Design review of a nanobody against a Dyella DUF7716 protein

The nanobody covers a surface of the DUF7716 domain-containing protein from Dyella that is formed by helices and neighbouring strands and mixes aromatic side chains with acidic ones. All structures and binding effects here are computed, not measured, and may be mistaken.

Target sequence: MSELLTLREAIDAVTDAFDQGDGWDRYAWVYIRGQITEPSCRLYLSHVADEDDALIADHGEALPPFAAQHHLRHFLEAADFAEVLFVHRRHHPSPTLDDLARALDYYRKHDSFLGVPPESL

Starting nanobody: EVQLVESGGGVVQPGGSLRLSCAASGFDSRKIKMYWYRQAAGIERELIASIDRFGRLKYVDSVKGRFTISRDNSENTMYLQMNSLRAEDTGLYYCTARYLDFSGGGLTRRDYWGQGTLVTVSS

Numbering is sequential along each chain and follows no antibody scheme. Every edit is to the nanobody, and each mutant is compared with the parent sequence, the best design up to that point.

K31P replaces a CDR1 lysine that rests against target W24. The mutant should bind the target far less avidly than the parent sequence. The model cannot place it reliably, so its contacts are unknown. Proline restricts the backbone and may distort the loop. K31 stays.

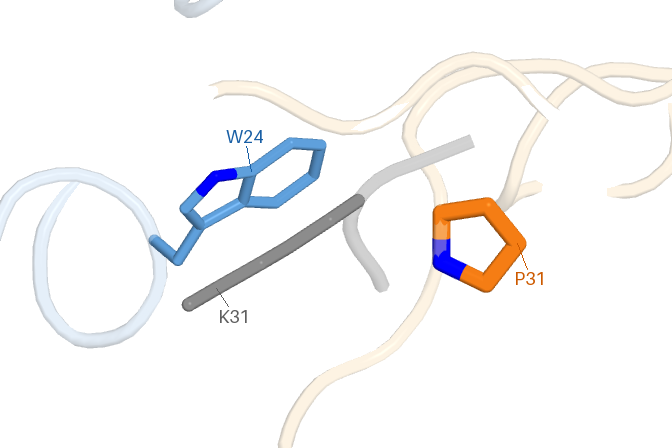
K31P beside target W24, with the old side chain in gray, the new one in orange and the target in blue. Here and below, any dashes link polar atoms that lie close in one sampled model; the discussion ignores those that don't recur across predictions.

R56Y changes a CDR2 arginine lying against target W29 and H74. In this variant, the binder's predicted hold on the target is stronger. Tyrosine keeps both partners, while binder D52 gains a hydrogen bond to target W29 and eases off target E77. An aromatic ring probably fits these ring-shaped neighbours better than a flexible, charged chain does. Y56 joins the parent sequence.

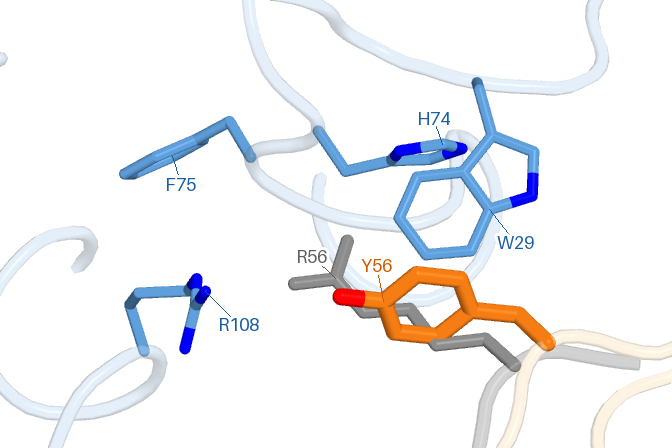
R56Y with target W29, H74, F75 and R108.

K31P is tried again on the new parent sequence, where the lysine only grazes target W24. After the edit, the computed affinity is much lower, again without a dependable binding position. With so little contact to lose, the likely problem is proline's effect on the backbone. The edit is dropped.

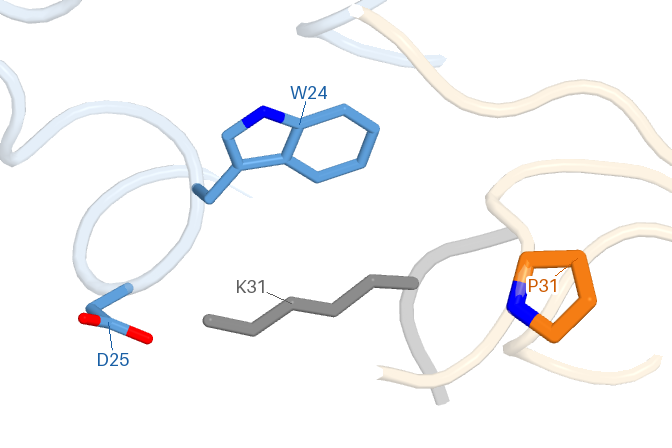
K31P laid onto the earlier design's pose, with target W24 and D25.

Y56I puts a branched aliphatic side chain where tyrosine meets target W29 and H74. Under this edit, the modelled affinity moves downward. Isoleucine reaches W29 but not H74. Binder D52 also loses its hydrogen bond to target W29, and binder F54 its contact with target E51. The ring's reach and flat face seem to matter, and Y56 remains.

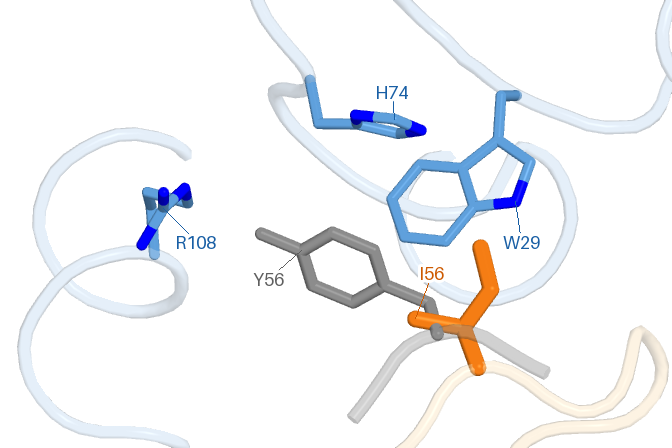
Y56I with target W29, H74 and R108.

D52V removes a CDR2 aspartate that touches and hydrogen-bonds to target W29 but sits near the like charge of target E77. Predicted binding after the edit is about unchanged. Valine still touches W29, and binder R53 gains packing against E77. Relief of charge repulsion may offset the lost hydrogen bond. The parent sequence keeps D52.

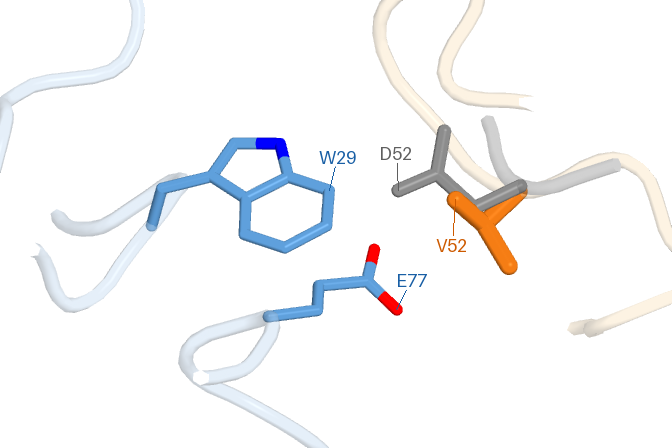
D52V with target W29 and E77.

L100P alters a CDR3 leucine seated among target W24, A79 and E83. This mutant should bind less avidly than the parent sequence. Proline retains only W24, probably because it is too short to span the patch, and it may also bend the loop. It is not kept.

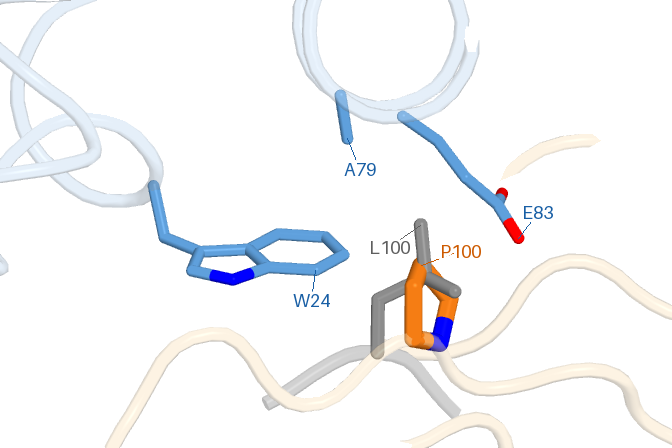
L100P with target W24, A79 and E83.

R53G removes a CDR2 side chain that lies on target W24, hydrogen-bonds to the backbone of target W24 and Y27, and forms a salt bridge with target E77. In this variant, the binder's hold is expected to be weaker. Glycine makes no lasting contact, which suggests that the arginine is a useful anchor. R53 stays.

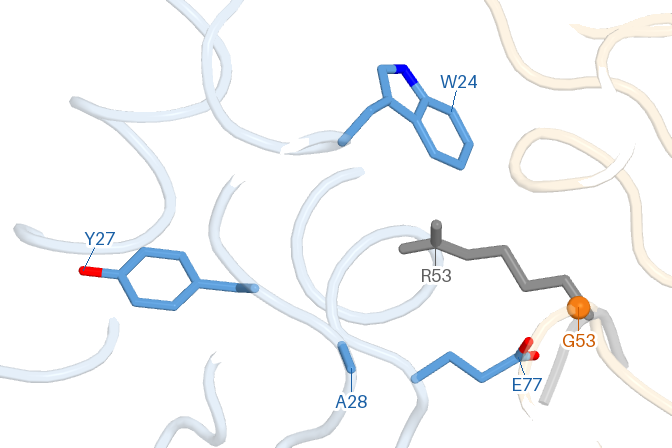
R53G with target W24, Y27, A28 and E77.

D52H/R53L/F102L changes the aspartate at target W29, the arginine linking target W24, Y27 and E77, and a CDR3 phenylalanine nestled among target F18, W24, A82, E83 and F86. After these edits, the predicted affinity is lower. Binder H52 meets target E77 and hydrogen-bonds to target D80. Binder L53 keeps W24 and makes a backbone hydrogen bond to E77, but the salt bridge is gone, and binder L102 misses W24. Binder F54, Y56 and L107 also lose their respective links to target E51, H74 and R90. No single edit can be blamed, and none is kept.

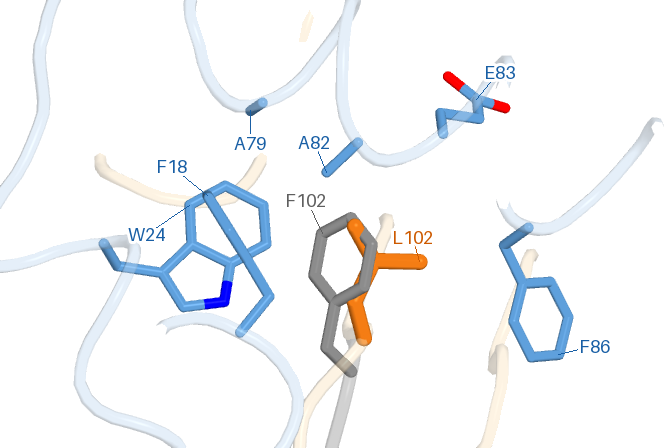
F102L with target F18, W24, A79, A82, E83 and F86.

L107W enlarges a CDR3 leucine that touches target E83 and F86 and whose backbone hydrogen-bonds to target R90. Under this edit, the computed affinity hardly moves. Tryptophan adds contact with target V87 but gives up the bond to R90, and the effects may cancel. The parent sequence is unchanged.

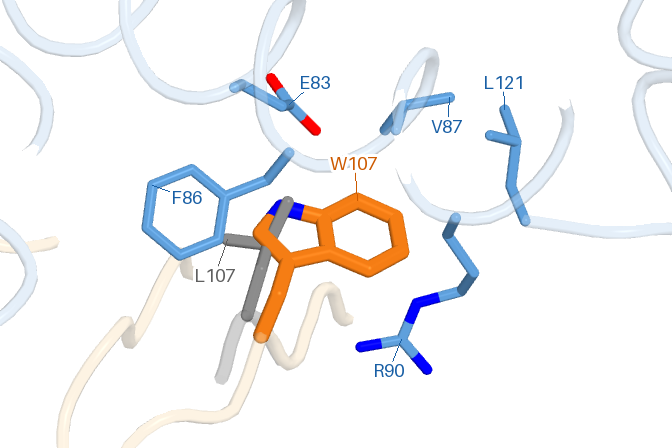
L107W with target E83, F86, V87, R90 and L121.

L100K places a positive charge where leucine meets target W24, A79 and E83. Predicted binding after the edit is improved. Lysine preserves those contacts and adds salt bridges to target D80 and E83. Elsewhere, binder R30 reaches target W24, and binder L47 and R98 engage target D111. The lysine's hydrocarbon stem probably stands in for leucine while its tip pairs with the acids. K100 enters the parent sequence.

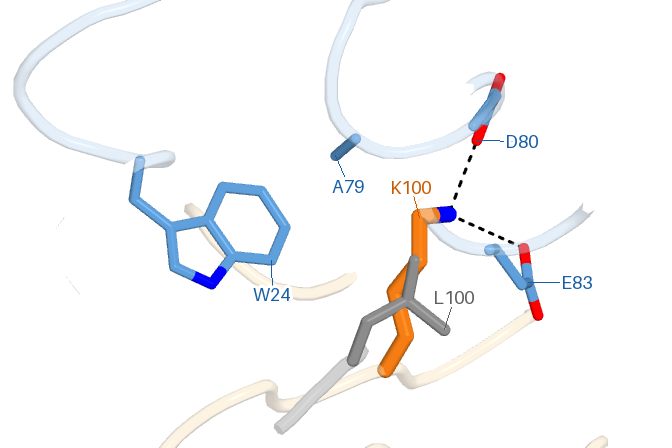
L100K with target W24, A79, D80 and E83.

L57A/K100L/L107V trims a CDR2 leucine with no stable target contact, returns the salt-bridging lysine to leucine, and shortens the residue beside target E83, F86 and R90. The mutant should bind more avidly than the parent sequence. Binder A57 stays clear of the target, L100 resumes its earlier contacts without the salt bridges, and V107 keeps the partners leucine had. The links to target D111 disappear, as does binder F54's contact with target E77. The contacts do not explain the gain, and this mutant alone cannot assign it to one edit. All three are carried forward.

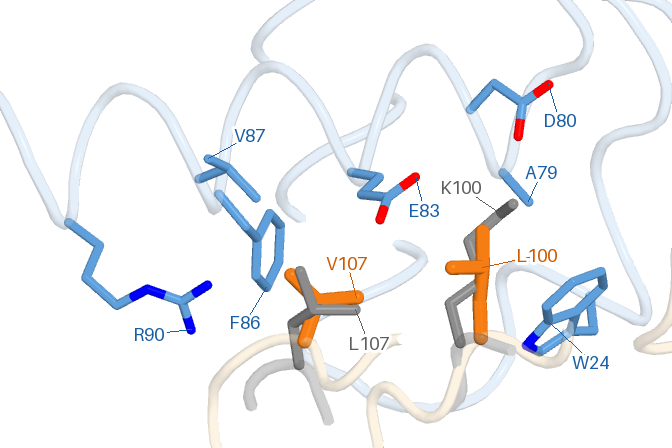
K100L and L107V with target W24, A79, D80, E83, F86, V87 and R90.

V107L reverses just one of those edits, at the valine touching target E83 and F86 and bonded through its backbone to target R90. In this variant, the modelled hold on the target is far weaker. Leucine has the same partners, but binder F102 loses target A79, and binder D52 shifts its packing from target W29 to E77. Valine therefore appears important in this background and stays. Its branching near the backbone may help shape CDR3. Size alone is a doubtful explanation, since tryptophan and leucine fare alike in an earlier parent sequence.

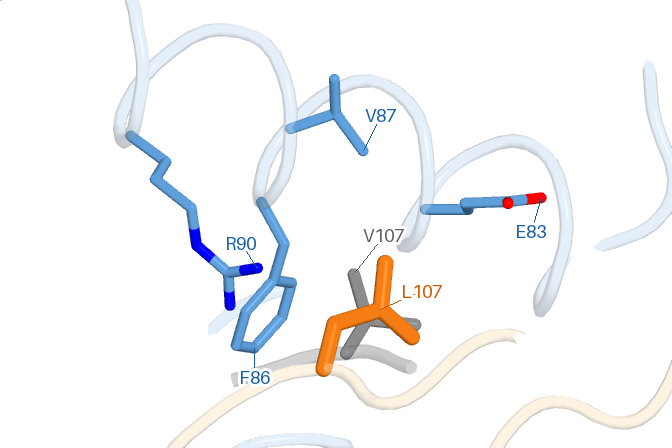
V107L with target E83, F86, V87 and R90.

F102W enlarges the ring lodged among target F18, W24, A79, A82, E83 and F86. After the edit, the expected affinity is lower. Tryptophan keeps all these neighbours except A79, suggesting that the larger ring sits less snugly. F102 is retained.

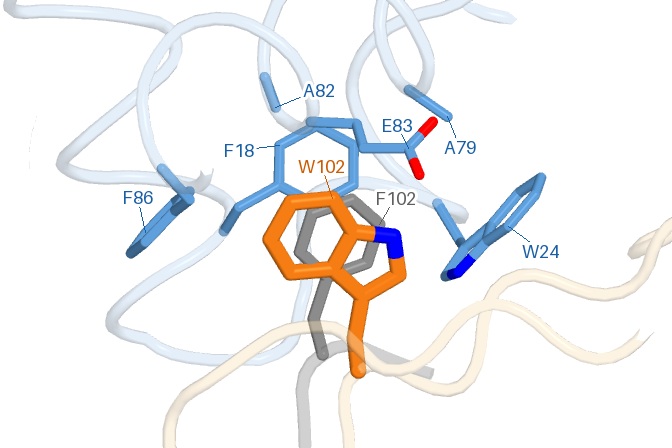
F102W with target F18, W24, A79, A82, E83 and F86.

Y99E puts an acid in place of a CDR3 tyrosine that has no persistent contact with the target. Under this edit, the predicted affinity moves upward. Glutamate also stays off the target, but the adjacent binder R98 gains a salt bridge with target E83. The effect is probably indirect, through the shape of the loop or the orientation of that arginine. E99 joins the parent sequence.

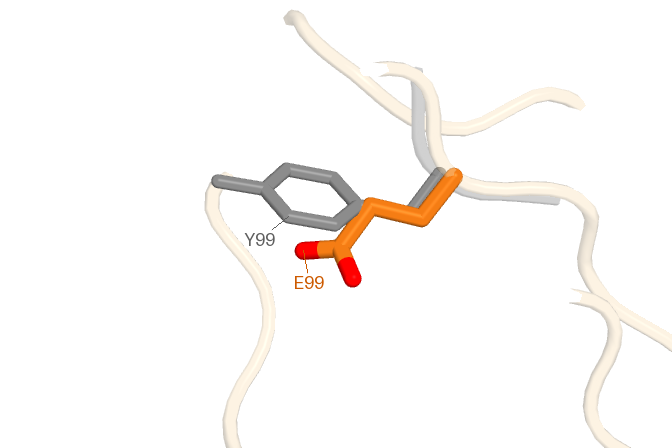
Y99E, with no target residue close enough to be drawn.

D52I replaces the aspartate that hydrogen-bonds to target W29 near target E77. Computed binding after the edit is sharply reduced. Isoleucine touches both, but its side chain cannot make the hydrogen bond. Binder R98 also loses its bridge to target E83, and binder L100 its contact with target A79. Valine is tolerated here in an earlier parent sequence, so the missing hydrogen bond is unlikely to be the whole cause, and extra bulk or the changed background may contribute. D52 stays.

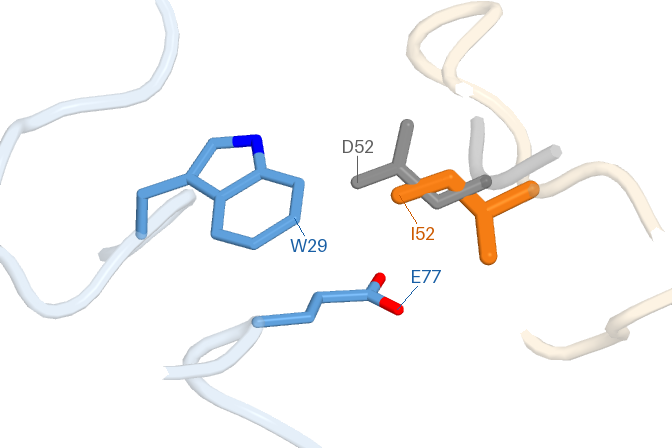
D52I with target W29 and E77.

D101L swaps a CDR3 aspartate that does not steadily engage the target for a hydrophobic residue. The mutant should bind much as the parent sequence does. Leucine finds no partner either, which probably explains the indifference. It is not adopted.

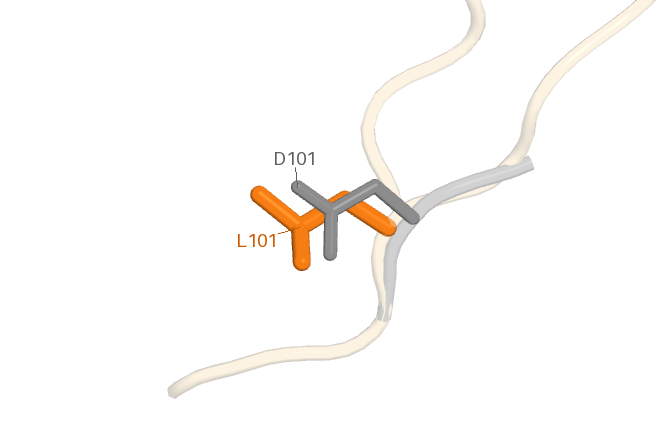
D101L, with no target residue near enough to be shown.

K31F puts an aromatic ring in place of the lysine resting on target W24. In this variant, the predicted hold is essentially unchanged. Phenylalanine touches the same residue, consistent with a position that is more sensitive to backbone shape than to side-chain chemistry. K31 remains.

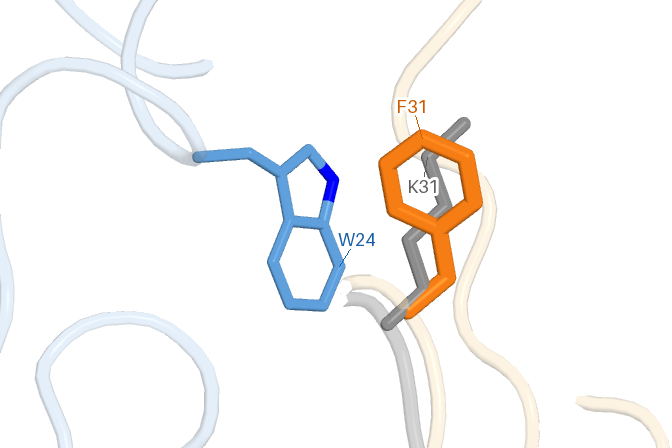
K31F with target W24.

A57T adds a small polar branch at a CDR2 position with no regular target contact. After the edit, the modelled affinity is about the same. Threonine also stays out of the interface, so it probably has little to offer, and A57 is kept.

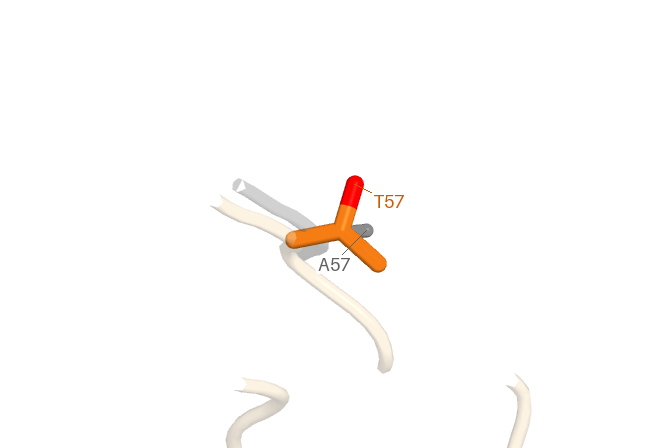
A57T, with no target residue within drawing range.

The best design overall carries R56Y/L57A/Y99E/L107V. It is predicted to bind far better than the starting nanobody, and its interface is modelled with confidence.

Final sequence: EVQLVESGGGVVQPGGSLRLSCAASGFDSRKIKMYWYRQAAGIERELIASIDRFGYAKYVDSVKGRFTISRDNSENTMYLQMNSLRAEDTGLYYCTARELDFSGGGVTRRDYWGQGTLVTVSS

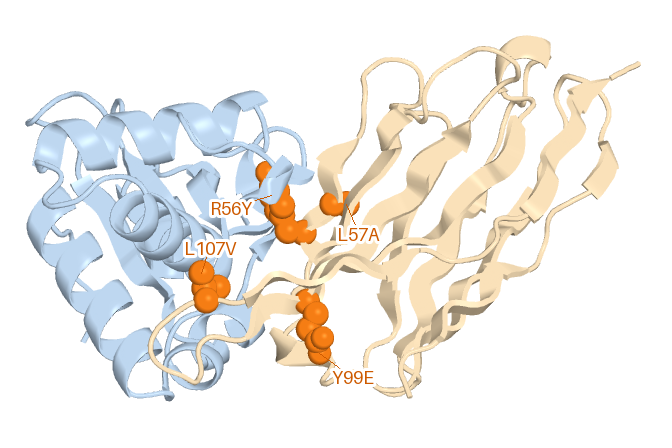
The final complex, with the target in pale blue, the binder in pale orange and the side chains that differ from the start as orange spheres.

The predictions favor a binder that covers this target's aromatic patches and meets its acids with positive charge. In CDR2, that means rings at binder 54 and 56 against target W29, with Y56 also reaching target H74, and arginine at binder 53 to link target E77 with the backbone around target W24. In CDR3, they favor phenylalanine at binder 102 among target F18, W24 and F86, valine at binder 107, and a side chain at binder 100 long enough to span target W24, A79 and E83, as leucine and lysine both do. Around this core, binder R30, K33, R98 and R109 pair with target D25, D80 and E83, although no mutant tests them directly. Glutamate at binder 99 appears to help from outside the interface, while binder 31, 57 and 101 allow some variation.

The predictions argue against proline at binder 31 or 100, isoleucine at 52 or 56, glycine at 53, tryptophan at 102, and a return to leucine at 107.